Substitutions in a nanobody against a putative Se/S carrier protein-like domain

A largely helical surface that mixes leucines with amide and charged side chains poses a twofold chemical problem: a binder has to cover the nonpolar groups while leaving the polar ones with partners or access to water. The site examined here was such a surface, on a putative Se/S carrier protein-like domain-containing protein from Clostridium. All structures and binding effects were predicted from modelled interfaces, and none was measured.

Target sequence: METIYIITFHSANNSLLAYKLLKNCRLKVVMIQTPCRLSAGCARSIEVKEKDIDTAVSTIKENSLSIQGIYKKFINPNTRRYDYVEVYY

Starting nanobody (VHH) sequence: EVQLVESGGGLVQPGRSLTLSCAASGSSFNLNQMGWYRQAPGKQRELVAAILDEDAFYADSVKGRFTISRDNAKNSIYLQMNSLRPEDTALYYCARIRTSPSPKSYWGQGTQVTVSS

Here is the predicted structure of the unmutated complex.
């Protein structure tokens, strides 16, 4: 099973713009509601598979869009629920 | 061979308007995926507006004041900038939306917009 990453943004407008940009590059990305553990409020984020994360991040940065954070999603073996660790690119 | 030329910048007072132009020359260049970017002194370059096929998108800082448009017959992209503010002062560039990392900076010279009283 391929690792899943979440890219977060400072605003809903930025996440929508990034989403449309990545879909335009033919990347298989999903717009999701930002997990509450990653956001102080309701927001939208982009879910990306591991094979596409490098290209997704590079594409967003090359188009001068700002990323708030990038997180690796995993199942916490102690709680059996999704958890997240911040990664840096 | 393909060249994108920005024009229309200048010095204007706050509250005034400018229209930037971006002309593609020398080929039947596709304008479906185009953006306007800006870089102010001491700041990172930011995407200001984009056309992605039939949709237009704007940065939060300019939404409601700037309008991007495309004229395929003239092979041109425009940025209408209304209600200009001092923080809009920057060097403005047009470019294709980048779909992969480039080994070189693909930025032209741009057109300077200065908003000052």
């Amino acid at each position: 099973m391929e690792t899943i990453y979440i890219i977060t943004f400072h605003s809903a407008n930025n996440s929508l713009l990034a989403y449309k940009l990545l879909k335009n590059c033919r990347l298989k990305v999903v717009m999701i509601q930002t997990p509450c553990r990653l956001s102080a409020g309701c927001a939208r984020s982009i879910e990306v598979k591991e094979k596409d994360i490098d290209t997704a991040v590079s594409t967003i940065k090359e188009n001068s869009l700002s990323i708030q954070g990038i997180y690796k999603k995993f199942i916490n073996p102690n709680t059996r629920r999704y958890d997240y660790v911040e990664v840096y690119y | 061979e393909v060249q994108l030329v920005e024009s229309g910048g200048g010095l204007v007072q706050p509250g005034r308007s400018l229209t930037l132009s971006c002309a593609a020359s020398g080929s039947s260049f596709n304008l479906n995926q185009m953006g306007w970017y800006r870089q102010a002194p001491g700041k990172q370059r930011e995407l200001v507006a984009a056309i992605l096929d039939e949709d237009a998108f704007y940065a939060d800082s300019v939404k409601g004041r700037f309008t991007i448009s495309r004229d395929n017959a003239k092979n041109s992209i425009y940025l209408q900038m209304n209600s200009l503010r001092p923080e809009d002062t920057a060097l403005y560039y047009c470019a294709r939306i980048r779909t992969s990392p480039s080994p070189k900076s693909y930025w032209g010279q741009g057109t300077q917009v200065t908003v000052s009283s």

Residues were numbered sequentially along each chain, not by an antibody scheme. In the starting model, binder L52 and F57 in CDR2 lay against target K20, and F57 also covered target L17. In CDR3, binder I97, R98 and T99 met target L21, E62 and C25, respectively. The binder's framework took part through Y37, L47 and D60. Each step made one substitution in the working design, meaning the best design up to that point, and was judged against it.

1. P101->R was predicted to weaken affinity for the target greatly. Binder P101, in CDR3, had made no consistent contact, and the arginine variant could not be placed reliably on the target, so no contacts were available to explain the loss. The starting sequence remained the working design.

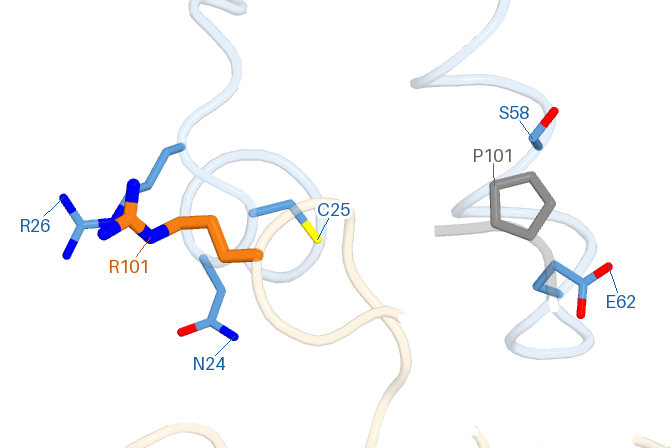
P101->R, with the variant laid onto the earlier pose, showing the old side chain in gray, the new one in orange and target N24, C25, R26, S58 and E62 in blue. These views use one predicted model apiece and draw its polar contacts as dashes; the description keeps to bonds found in a majority of the models.

2. The S100->N form of the binder was predicted to grip the target about as tightly. The CDR3 serine had lacked a stable partner, whereas asparagine rested against target T55 and hydrogen-bonded to target S58. These contacts may have only repaid the cost of removing water from the amide. Serine was retained.

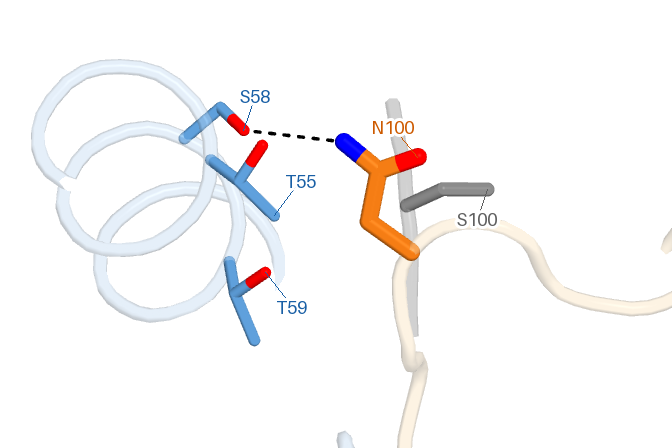
S100->N beside target T55, S58 and T59.

3. When the binder carried L52->V, its computed affinity rose. Leucine at this CDR2 position had contacted target K20, and valine contacted both K20 and L21. Binder D53 gained packing and a salt bridge with target K20, while binder D60 lost its contacts with target S11 and N13. The shorter side chain may have let CDR2 settle closer to the helix. V52 entered the working design.

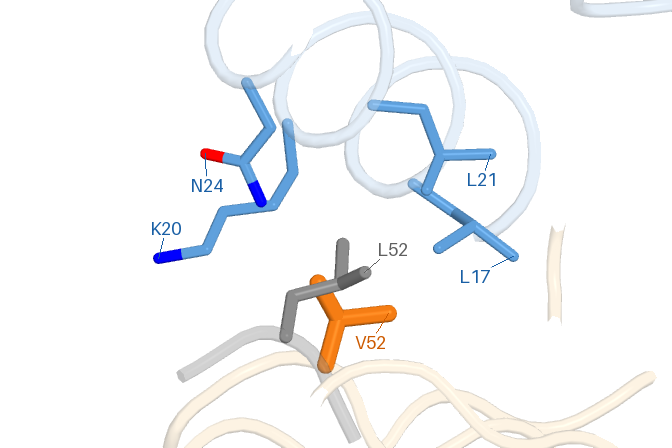
L52->V with target L17, K20, L21 and N24.

4. F57->Y left predicted affinity essentially unchanged. In CDR2, both rings lay across target L16, L17 and K20, and the added hydroxyl formed no hydrogen bond to the target. The two side chains apparently offered much the same surface in this setting, and phenylalanine stayed.

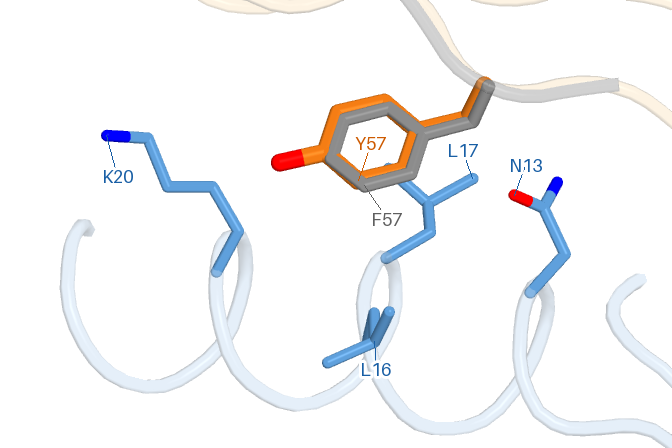
F57->Y with target N13, L16, L17 and K20.

5. The P101->R form, now with V52 present, was predicted to hold the target about as tightly as the working design. Proline had only grazed target T55 and S58. Arginine lay against target C25 and R26, bringing two positive charges close together. Binder T99 gained contact with target L21, but binder Q33 lost its hydrogen bond to target N24 and binder L47 left target L65. Gains and losses may have cancelled, and proline was kept.

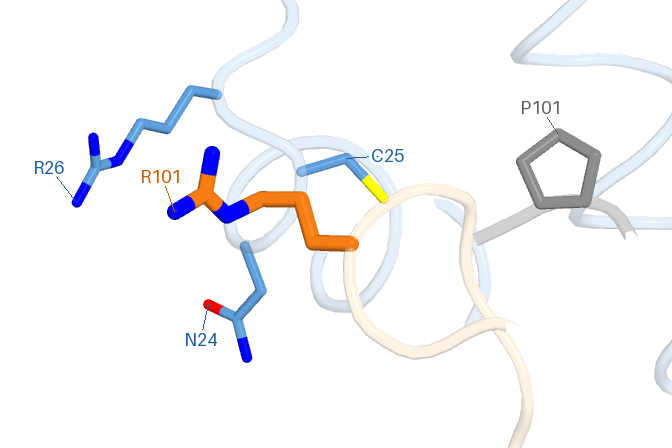
P101->R near target N24, C25 and R26, with the old binder laid onto the new pose.

6. With I97->L, the binder's predicted affinity increased. Both isomers sat against target L21 and N63 from this CDR3 position. Elsewhere, binder S100 gained a hydrogen bond to target S58, and binder R98 lost its salt bridge with target E62. Because the direct partners were unchanged, the benefit plausibly came from shape, leucine being branched one carbon farther from the backbone. L97 was carried forward with V52.

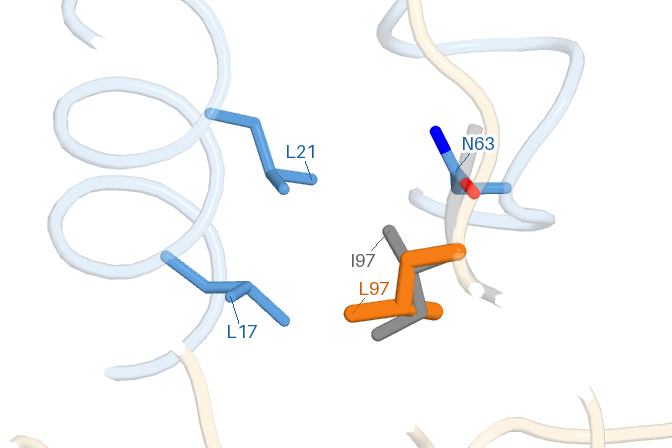
I97->L with target L17, L21 and N63.

7. F57->S sharply weakened computed affinity. The binder's ring had covered target L16, L17 and K20, and with serine the model found no dependable binding arrangement. A small polar side chain probably could not replace a broad surface laid over two leucines and the hydrocarbon stem of a lysine. The substitution was discarded.

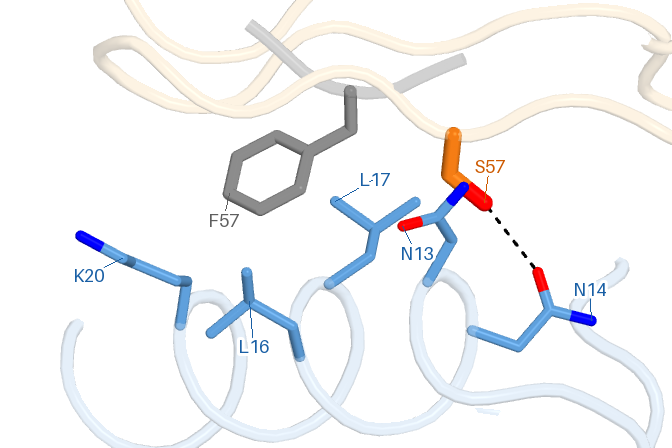
F57->S with target N13, N14, L16, L17 and K20.

8. The P103->T form was expected to bind about as tightly. Neither residue at this CDR3 position made lasting contact with the target, which may explain the indifference. Binder R98 regained its salt bridge with target E62, while binder F57 and S100 lost contacts with target K20 and S58, respectively. The working design was unchanged.

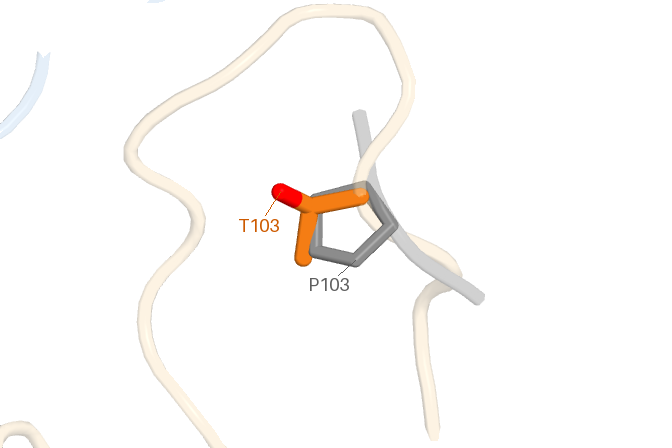
P103->T, with no target residue near enough to be drawn.

9. When the binder carried Q33->Y, its predicted affinity fell steeply. Glutamine, in CDR1, had only brushed target L21 and N24, whereas tyrosine pressed against N24 and hydrogen-bonded to it. Binder T99 shifted from target C25 to N24, and binder R98 paired with target E62. Binder D53 lost its packing against target K20, and binder S100 its bond to target S58. The bulky ring may have displaced the neighbouring loops, although the contacts did not explain so large a loss. Glutamine was retained.

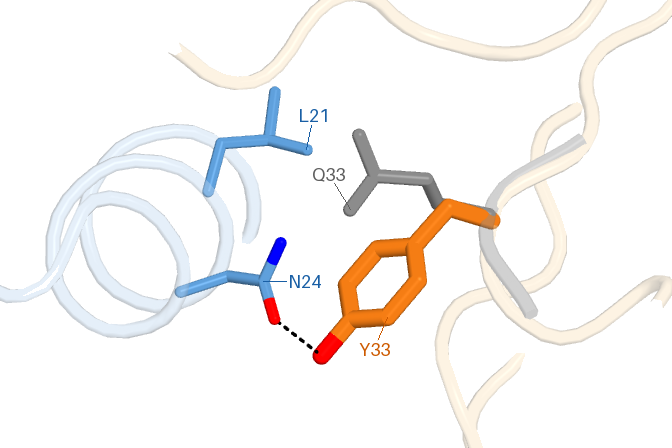
Q33->Y beside target L21 and N24.

10. L97->M left modelled affinity about where it was. Methionine kept leucine's contacts with target L21 and N63, suggesting that a flexible nonpolar chain of similar size could fill the same space. Binder D55 gained packing against target K20 and binder R98 a salt bridge with target E62, while binder S100 lost its bond to target S58. Leucine stayed.

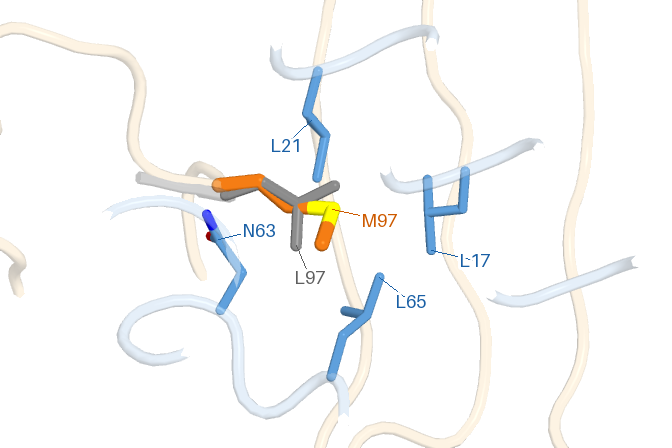
L97->M with target L17, L21, N63 and L65.

11. The F57->Y form, now with L97 present, was predicted to grip the target more tightly. Tyrosine kept the ring's contacts with target L16 and L17 but not K20. The salt bridge from binder D55 to target K20 was also lost, as was the hydrogen bond from binder S100 to target S58. These changes did not explain the gain, though the contrast with step 4 suggested a dependence on the residue at binder position 97. Y57 joined the working design.

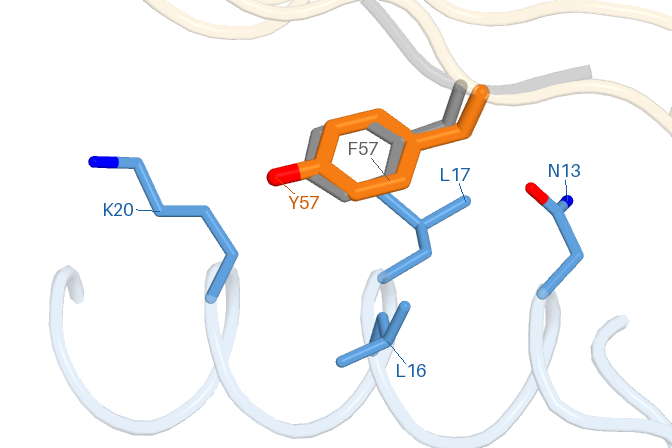
F57->Y alongside target N13, L16, L17 and K20.

12. With S100->R, the binder's computed affinity held roughly steady. Serine had made only glancing contact with target C25, T59 and E62, and arginine likewise skimmed C25 and E62. The new positive charge formed no salt bridge with that glutamate and probably remained mostly in water. Serine was kept.

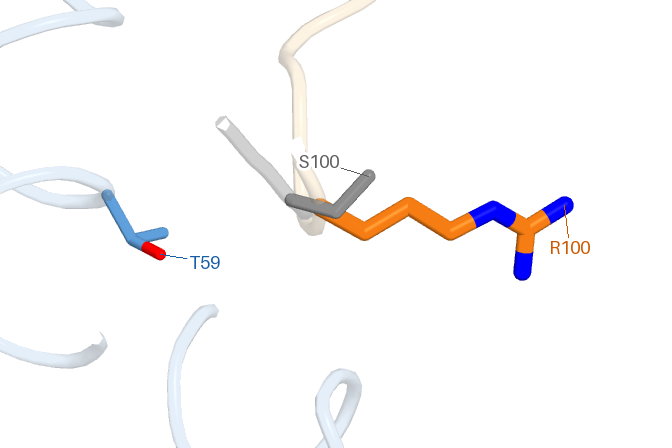
S100->R near target T59.

13. P101->R, in a binder carrying V52, Y57 and L97, improved predicted affinity. Proline had scarcely reached target S58 and E62, whereas arginine lay along target C25 and R26 despite the like charge. Binder V52 and T99 both gained contact with target L21, and binder D55 recovered its salt bridge with target K20. Unlike in step 5, no contacts elsewhere were lost, so the benefit may have depended on how the rest of the interface accommodated the change. R101 was carried forward.

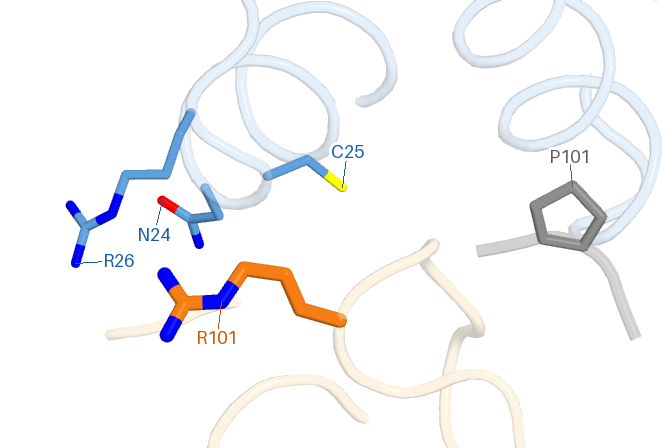
P101->R with target N24, C25 and R26, the old binder being superposed on the new pose.

14. The L97->T form was predicted to grip the target less tightly. Threonine stayed against target N63 and hydrogen-bonded to it, but no longer reached target L21. Binder V52 also lost target L21, and binder Y37 and D53 lost hydrogen bonds to the target's N63 backbone and N24, respectively. New contacts from binder Q33 to target L21 and N24, and from binder R45 to target S64, did not compensate. Nonpolar coverage of target L21 seemed to matter more than added polar bonds, and leucine was retained.

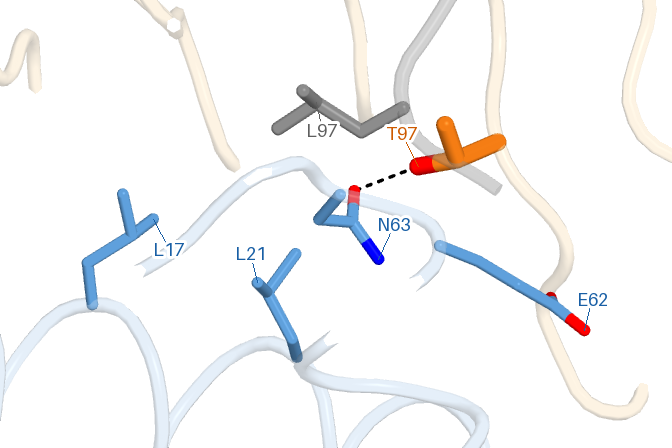
L97->T with target L17, L21, E62 and N63.

15. When the binder carried R101->L, its expected affinity stayed about level. Leucine kept the contact with target C25 but gave up target R26, removing both the packing and the like-charge approach there. Those effects may have offset each other, and a positive charge did not appear essential at this position. Arginine remained.

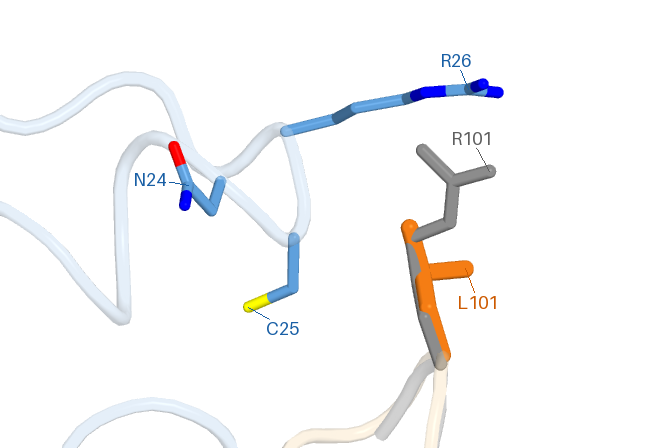
R101->L beside target N24, C25 and R26.

16. Y57->S was computed to weaken affinity severely. In the working design, tyrosine spanned target L16, L17 and K20, whereas the serine variant yielded no trustworthy complex. Serine also bears a hydroxyl, so this result, together with step 7, pointed to the ring as the important feature. Tyrosine was kept.

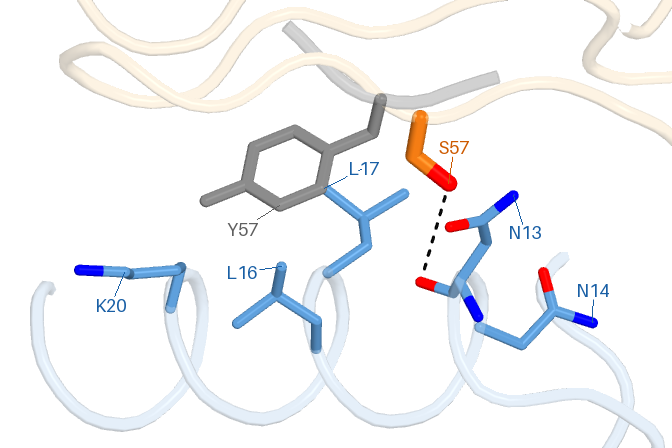
Y57->S with target N13, N14, L16, L17 and K20.

17. The Y57->L form was predicted to hold the target far less tightly. Leucine still met target L17 and K20 but missed target L16. Binder V52 lost target L21, and binder D53 lost both its packing and its salt bridge with target K20. Hydrophobicity alone thus appeared insufficient, and the reach and flat face of a ring may have helped seat the rest of CDR2. The substitution was not adopted.

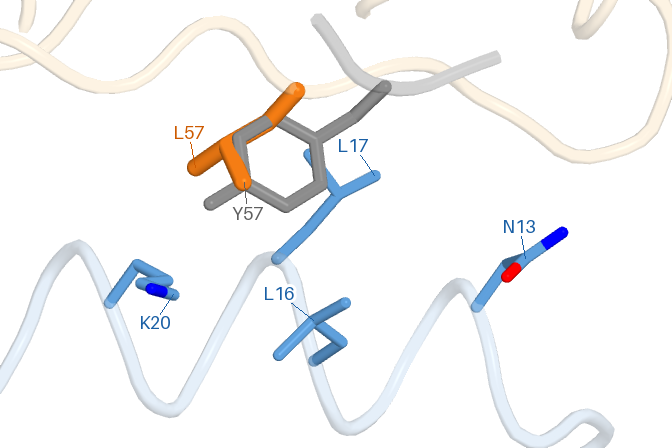
Y57->L with target N13, L16, L17 and K20.

18. With Y58->H, the binder's predicted affinity was about the same. Both residues at this CDR2 position hydrogen-bonded to target N13 through the binder's backbone, which probably explained why the exchange of side chain mattered little. Tyrosine stayed.

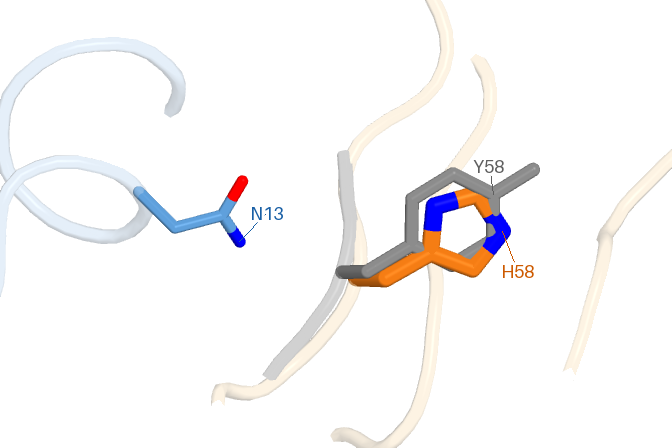
Y58->H beside target N13.

The best design overall was the working design from step 13, which combined L52->V, F57->Y, I97->L and P101->R. It was predicted to bind far better than the starting nanobody, and its interface was modelled with confidence.

Final sequence: EVQLVESGGGLVQPGRSLTLSCAASGSSFNLNQMGWYRQAPGKQRELVAAIVDEDAYYADSVKGRFTISRDNAKNSIYLQMNSLRPEDTALYYCARLRTSRSPKSYWGQGTQVTVSS

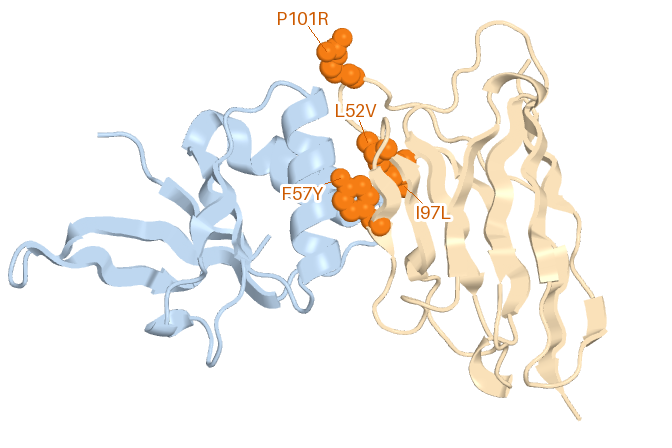
The whole final complex, with the target in pale blue, the binder in pale orange and the side chains that differ from the start as orange spheres.

Taken together, the predictions favored close nonpolar coverage of target L16, L17, L21 and the stem of K20. At binder position 57 they called for an aromatic ring, with tyrosine matching or surpassing phenylalanine according to the background. They preferred compact valine to leucine at binder position 52, and leucine or the comparable methionine at 97. Binder A50 and T99 extended this coverage but were not varied. At binder position 101, arginine and leucine served similarly against target C25, although arginine improved on proline only once V52, Y57 and L97 were all present.

Polar contacts bordered this patch in the final model. Binder D53 and D55 formed salt bridges with target K20, binder Y37 and the R98 backbone hydrogen-bonded to target N63, and the binder's Y58 backbone bonded to target N13. The substitutions tried at binder positions 58, 100 and 103 made little difference. The predictions disfavored serine or leucine in place of the ring at binder position 57, a small polar threonine at 97 and a bulky tyrosine at 33, even though the last two each brought a new hydrogen bond to the target.